# Designing a minibinder for a DUF4258 protein

How can a small helical protein grip a surface where nonpolar side chains lie among arginines? Burying nonpolar groups is favorable, but burying a charge without a partner is costly. This was the problem posed by a site on the DUF4258 domain-containing protein from Rhizobiales bacterium UBA3134.

Target sequence: MLTDPSPAAAPMSARQAEAFFRYLLASERLRLDFAGHARTRLGERALSANDVRTLLGEGRVMSSPRRVDGLGRSKYTLEGGIAGLDDAPPATARIVVLAAPRQPLVRVLTAMRVADRSSR

Starting binder: FFNQFLDLVADQSFTPKQLVKLHDLFEEIEVAAKSDQKKKKELEKKVESNLKEFGVSESDIKKFMTLLESIN

Co-folded model of the target and the binder:
Amino acid sequence: MLTDPSPAAAPMSARQAEAFFRYLLASERLRLDFAGHARTRLGERALSANDVRTLLGEGRVMSSPRRVDGLGRSKYTLEGGIAGLDDAPPATARIVVLAAPRQPLVRVLTAMRVADRSSR
Amino acid sequence: FFNQFLDLVADQSFTPKQLVKLHDLFEEIEVAAKSDQKKKKELEKKVESNLKEFGVSESDIKKFMTLLESIN
């Protein structure tokens, strides 16, 4: 069983967080929570909760975490491929989440679609 | 220890079922480490057996076992 977070626990590195999110999805323990206006941003950008799950399971953590506060949570930016809108080819999306070691709760702070390389 | 375990898992290409099994065993080992060293050693052998079955190289298996043996 996953334990409660410790304020003194070291943050997960990008690589560690990727492995943890994949585990949370594989085990069906992942609990998503959406902060503030995050759901509105999902709708505005035509992103679904399933797209967020895809990024957590298959995306890359793009930056080293920064501890948000003394609660052991850190921000992680993930990028990865998601299904394209309507008949479009797969697209790239980015999410920012709060997560802590051993905690199944992952809070989505924002989400967006990322433009492809300039060859459009 | 958990973050170190994540590092070792991240180096491999485990299937979802393999991930769940390894994480469950890791949690059992952490519990056993506090009160039942005989059970801990039994669980460590179980992890080693599963890693061999999953096709993990012997050098990587040693890394997992070194970490698990260090848990108190």

No affinity was measured; every structure and outcome here is a computed prediction.

The starting binder used two helices. The first lay against target Arg15, Gln16, Ala19 and Phe20, while the second met target Arg22, Tyr23, Ala26 and Arg29. Each variant was compared with the parent sequence, meaning the best design up to that point.

## 1. N3F and D11G

With N3F and D11G, the binder was predicted to bind far more weakly. Its Asn3 had hydrogen-bonded to target Ala10 and Gln16, and its Asp11 had formed a salt bridge with target Arg15. No reliable complex emerged. Glycine lacks the charge and destabilizes helices, which may explain the loss.

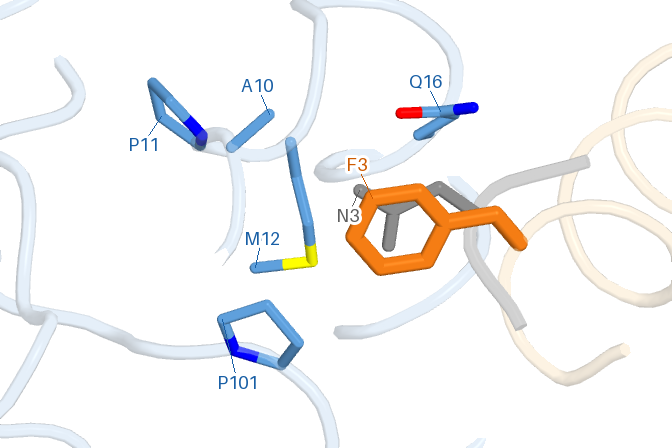
N3F near target Pro11, Met12 and Gln16, with the old side chain gray, the new one orange and target residues blue. Throughout, dashed lines are the polar contacts of just the one model drawn; a bond that most other predictions lack is treated as absent in the text.

## 2. L6I, A10F and F26L

Combining L6I, A10F and F26L ranked far lower. Binder Leu6 had nestled among target Met12, Gln16, Ala19 and Phe20, whereas binder Ala10 and Phe26 only grazed the surface. The variant's placement was uncertain, so crowding beneath the first helix is only a possibility.

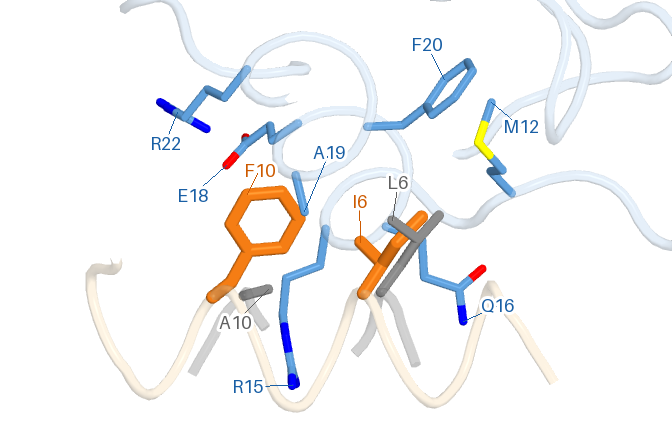
L6I and A10F, overlaid on the parent's pose, near target Gln16, Ala19 and Phe20.

## 3. A10L and E30A

The modelled interaction became much weaker with A10L and E30A. Binder Ala10 had sat near target Arg15 and Ala19, and binder Glu30 had paired with target Arg102. Without a dependable structure, added bulk and lost charge both remained candidate causes.

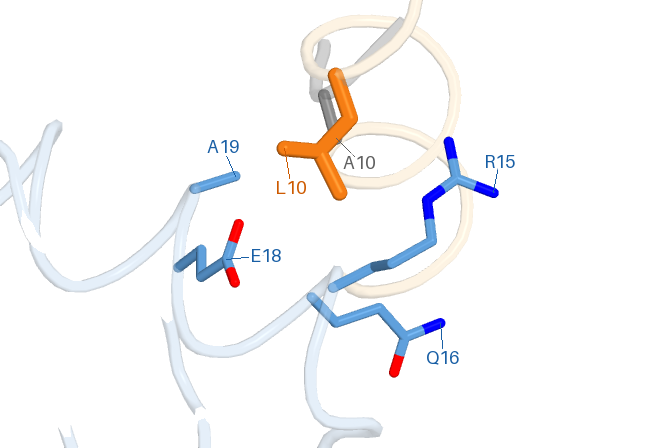
A10L beside target Arg15, Gln16 and Ala19.

## 4. D24E and E27A

The D24E and E27A variant was inferior by the score. Both original acids, on the binder's second helix, had formed salt bridges with target Arg29, and neither replacement held a lasting contact. A new hydrogen bond from binder His23 to target Tyr23 apparently did not compensate.

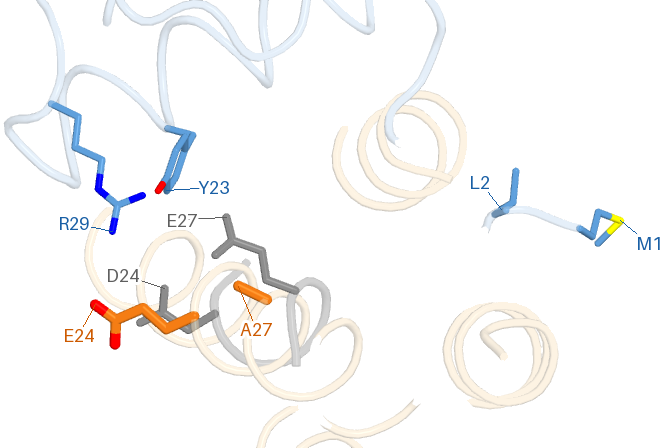
E27A and D24E with target Tyr23 and Arg29.

## 5. P16A and H23Q

P16A with H23Q was much less likely to bind, by the model. In the binder's second helix, Pro16 had brushed target Ala26 and His23 had rested against target Tyr23. Losing the latter contact may have mattered, but the new arrangement was too uncertain to tell.

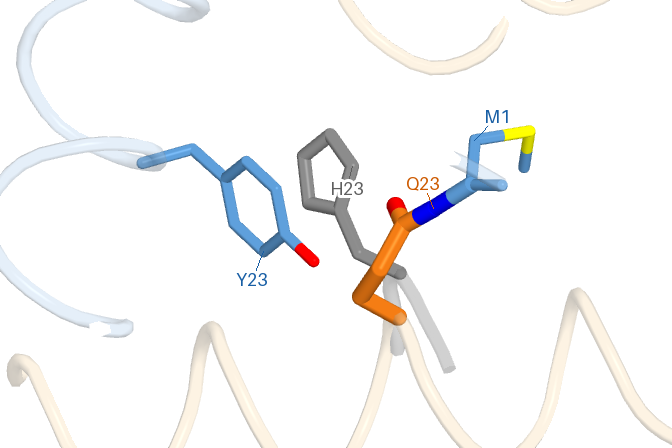
H23Q near target Met1 and Tyr23.

## 6. F2I and D11E

Substitutions F2I and D11E ranked far lower. Binder Phe2 had lain against target Phe20, Pro101 and Arg102, and binder Asp11 had paired with target Arg15. Both changes preserved chemical class, yet no trustworthy binding mode remained, suggesting that shape or reach mattered at one position or both.

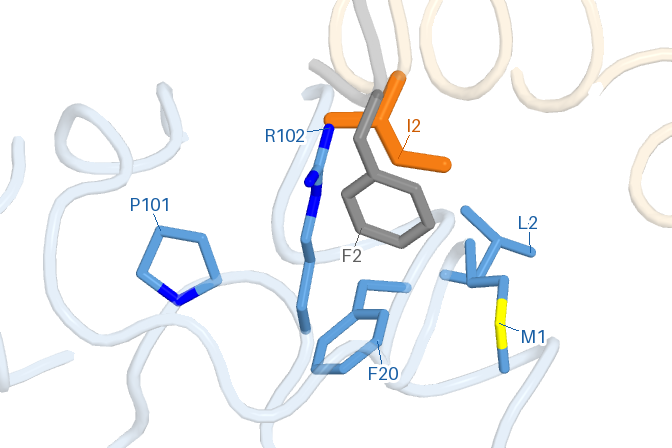
F2I among target Phe20, Pro101 and Arg102.

## 7. F2E, L6F and E30Y

Predicted binding weakened greatly with F2E, L6F and E30Y. Binder Glu2 gave up the ring's packing and merely skimmed target Arg102, while binder Tyr30 lost the salt bridge to that arginine. Binder Phe6 reached target Tyr23 but left target Met12 and Gln16. Any of these losses could have contributed.

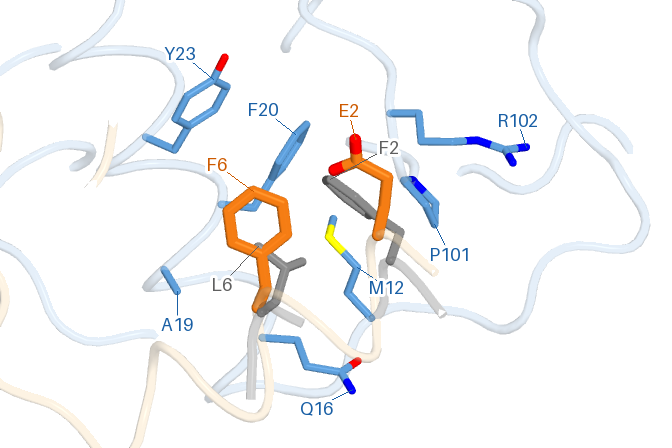
L6F and F2E with target Phe20, Tyr23 and Arg102.

## 8. L6E and A10I

L6E plus A10I was far inferior by the score and could not be placed reliably. A charged group replaced the leucine facing target Met12 and Phe20, where shedding its water would probably be costly. Isoleucine may also have crowded target Arg15 and Ala19.

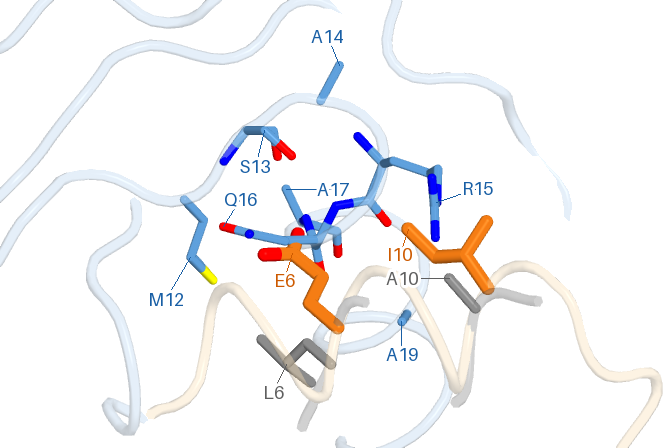
L6E and A10I, superimposed on the parent's pose, near target Met12, Arg15 and Ala19.

## 9. H23L and E27F

With H23L and E27F, the binder was predicted to bind more tightly. Its Leu23 kept the contact with target Tyr23, and its Phe27 exchanged a salt bridge to target Arg29 for packing against target Met1, Leu2 and Tyr23. Binder Leu19 also reached that tyrosine. A broader nonpolar patch plausibly outweighed the lost charge pair, and both substitutions entered the parent sequence.

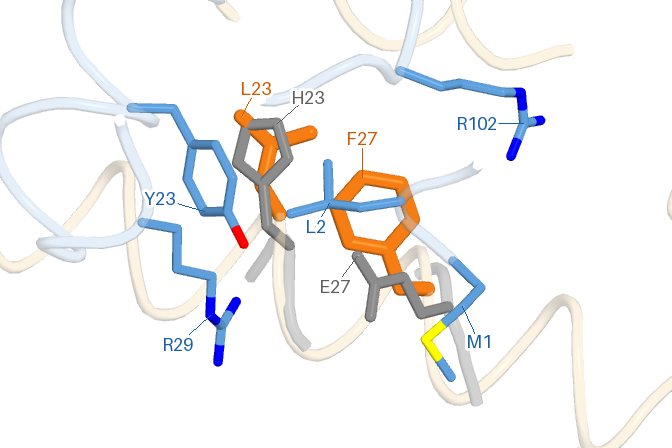
E27F and H23L with target Met1, Leu2, Tyr23 and Arg29.

## 10. F2L, D7T and L19I

F2L, D7T and L19I left the ranking about level and were not adopted. Binder Leu2 retained packing only with target Arg102, binder Thr7 still hydrogen-bonded to target Gln16, and binder Ile19 kept target Tyr23 but lost target Arg22. The contacts do not explain why these losses were tolerated.

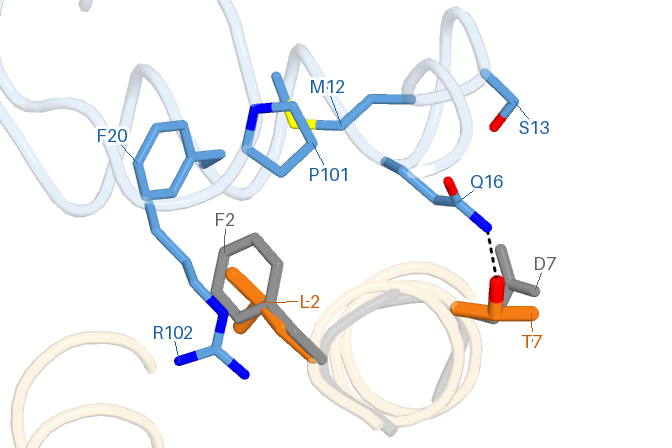
F2L and D7T near target Gln16, Phe20 and Arg102.

## 11. F1H, N3F and T15N

The modelled interaction grew stronger with F1H, N3F and T15N, and all three joined the parent sequence. Binder Phe3 surrendered asparagine's hydrogen bonds to the target backbone but spread across target Ala10, Pro11, Met12, Gln16 and Pro101, keeping its own backbone bond to that glutamine.

Binder loop positions 1 and 15 made no persistent contact before or after, so Phe3 was the likeliest contributor, although it was not isolated. In hindsight, this casts suspicion on D11G in variant 1.

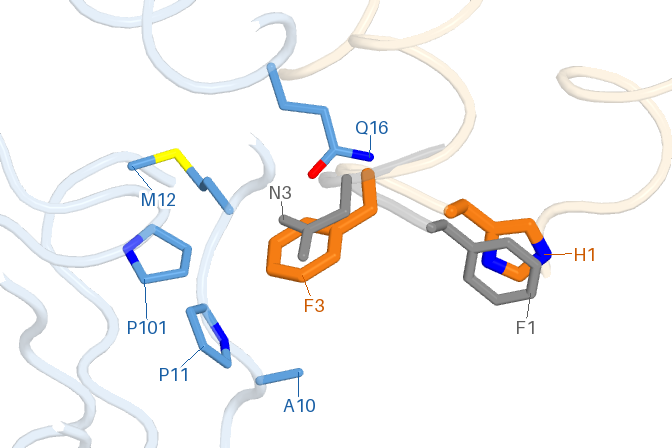
N3F and F1H, with target Ala10, Pro11, Met12, Gln16 and Pro101.

## 12. F3S and V20L

F3S with V20L ranked lower than the new parent. Binder Ser3 kept the backbone hydrogen bond to target Gln16 but none of the ring's packing. Binder Leu20 touched target Ser27 while losing valine's contacts with target Tyr23 and Ala26. Both helices thus appeared to fit less closely.

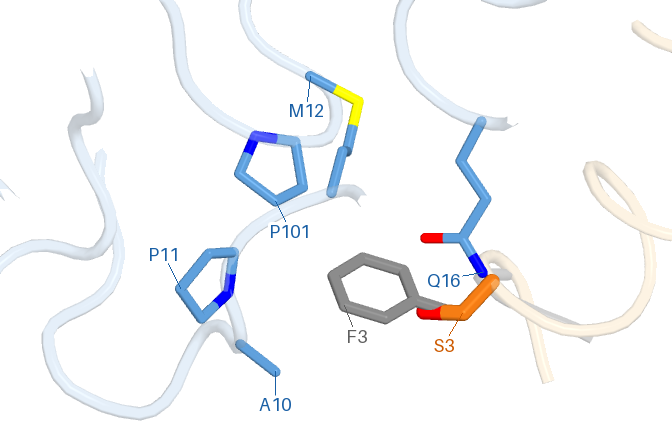
F3S beside target Pro11, Met12 and Gln16.

## 13. F3L and F27R

F3L and F27R made binding less likely, by the model. Binder Leu3 reached target Gln16 and Pro101 but missed the target loop from Ala10 to Met12. Binder Arg27 abandoned target Leu2 and Tyr23 and approached target Arg29, where like charges probably repelled.

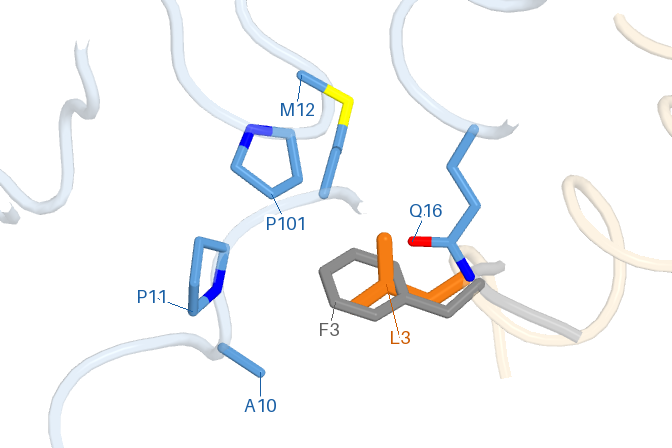
F3L with target Met12, Gln16 and Pro101.

## 14. F3D, L6I and A10E

The variant carrying F3D, L6I and A10E was predicted to bind much more weakly. The binder shifted: its Asp3 scarcely met the target, and its Ile6 left target Gln16 and Phe20 for Ala19. New salt bridges, from binder Glu10 to target Arg22 and binder Asp7 to target Arg15, seemingly could not replace the lost packing.

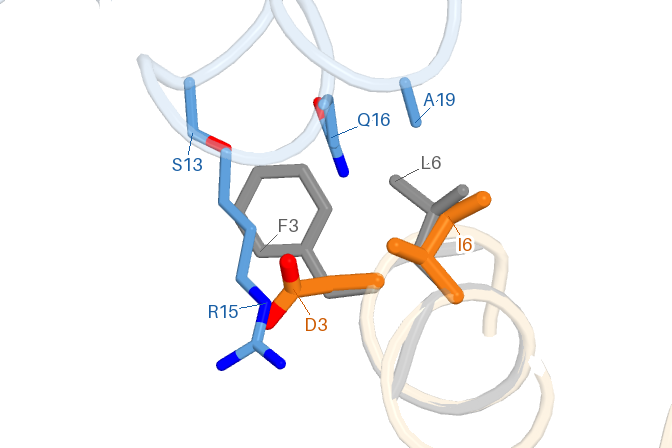
F3D and L6I, with the parent overlaid on the new pose, near target Arg15, Gln16 and Ala19.

## 15. D7Q, V9A and F27L

D7Q, V9A and F27L weakened the modelled interaction. Binder Gln7 preserved the hydrogen bond to target Gln16, and binder Ala9 lost only a glancing contact with target Ala19. Binder Leu27 no longer lay firmly against target Leu2 and Tyr23, making the missing ring a plausible cause.

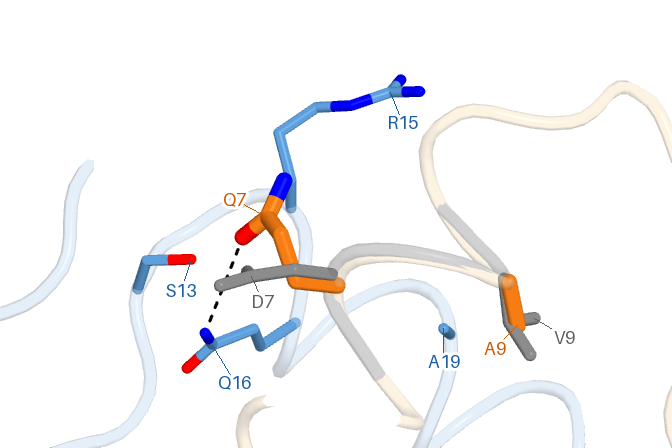
D7Q and V9A near target Gln16 and Ala19.

## 16. L6Q, A10Y and V20H

Together, L6Q, A10Y and V20H ranked far lower, with no credible placement. They put a polar group where binder Leu6 had met target Phe20, and large rings where small side chains had met target Arg15 and Ala26. Polarity and crowding may both have hurt.

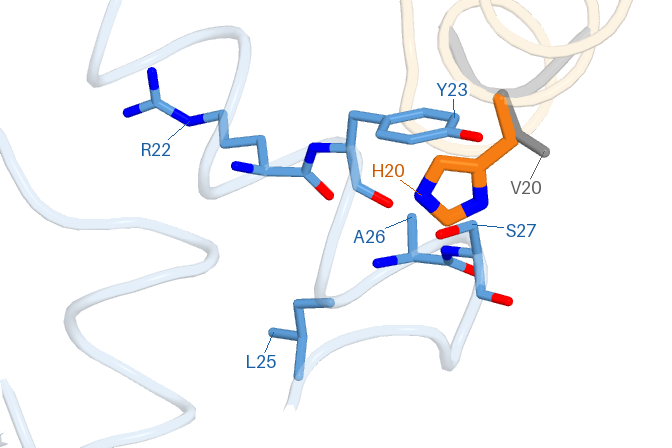
V20H, overlaid on the parent's pose, near target Tyr23, Ala26 and Ser27.

## 17. F3D, L23A and E30A

By the score, F3D with L23A and E30A was far inferior. Binder Asp3 retained only its backbone bond to target Gln16. Binder Ala23 still touched target Tyr23, but binder Val20 and Asp24 lost their contacts with it, and the salt bridge to target Arg102 vanished. Thinner packing on both helices probably contributed.

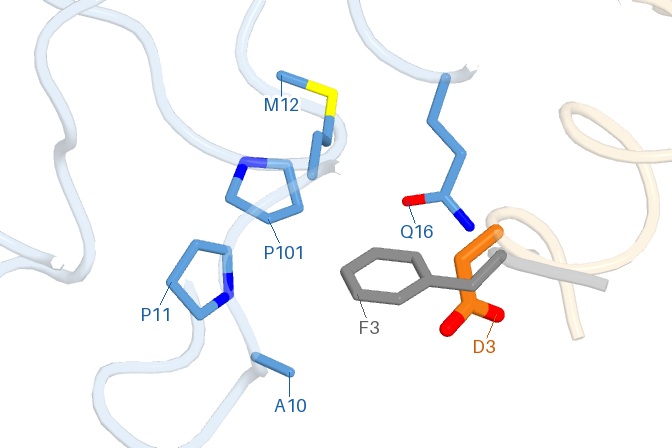
F3D among target Pro11, Met12, Gln16 and Pro101.

## 18. D24E and E30A

Predicted binding was essentially unchanged by D24E and E30A, so the parent sequence stayed. Binder Glu24 maintained the links to target Tyr23 and Arg29, while binder Ala30 lost target Arg102. That salt bridge seemed dispensable here, which points toward A10L as the trouble in variant 3.

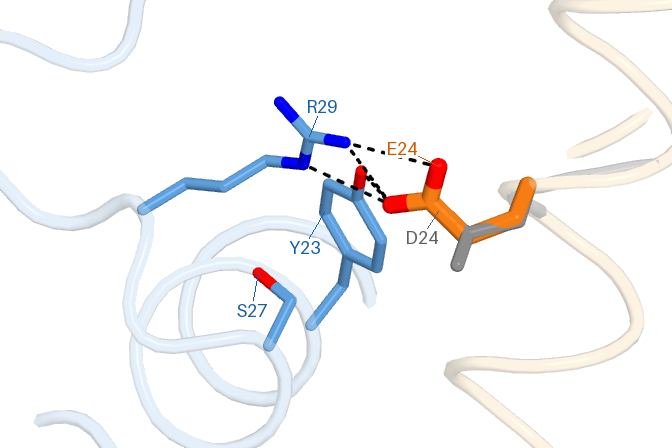
D24E beside target Tyr23, Ser27 and Arg29.

## What this target wants from a binder

The best design was variant 11, which carried F1H, N3F, T15N, H23L and E27F. It ranked far higher than the start, and its interface was predicted with confidence.

Final binder: HFFQFLDLVADQSFNPKQLVKLLDLFFEIEVAAKSDQKKKKELEKKVESNLKEFGVSESDIKKFMTLLESIN

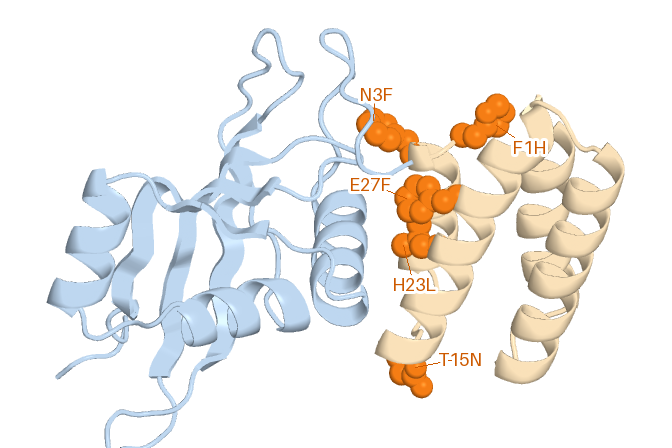
The final complex, with the target pale blue, the binder pale orange and side chains that differ from the start as orange spheres.

The predictions favored two nonpolar patches, although every variant combined substitutions, so individual preferences are inferences. On the first helix, binder Phe3 covered the target loop around Pro11, while binder Phe2 and Leu6 met target Phe20. On the second, binder Leu19, Val20, Leu23 and Phe27 surrounded target Tyr23. Phenylalanine fared best at binder positions 3 and 27, whereas position 2 also tolerated leucine.

Around these patches, the favored design kept polar partners: binder Asp7 for target Gln16, binder Asp11 for target Arg15, and an acid at binder position 24 for target Arg29. In the binder, the predictions argued against replacing Leu6, enlarging Ala10 or Val20, putting small polar residues at position 3, or placing a positive charge at position 27.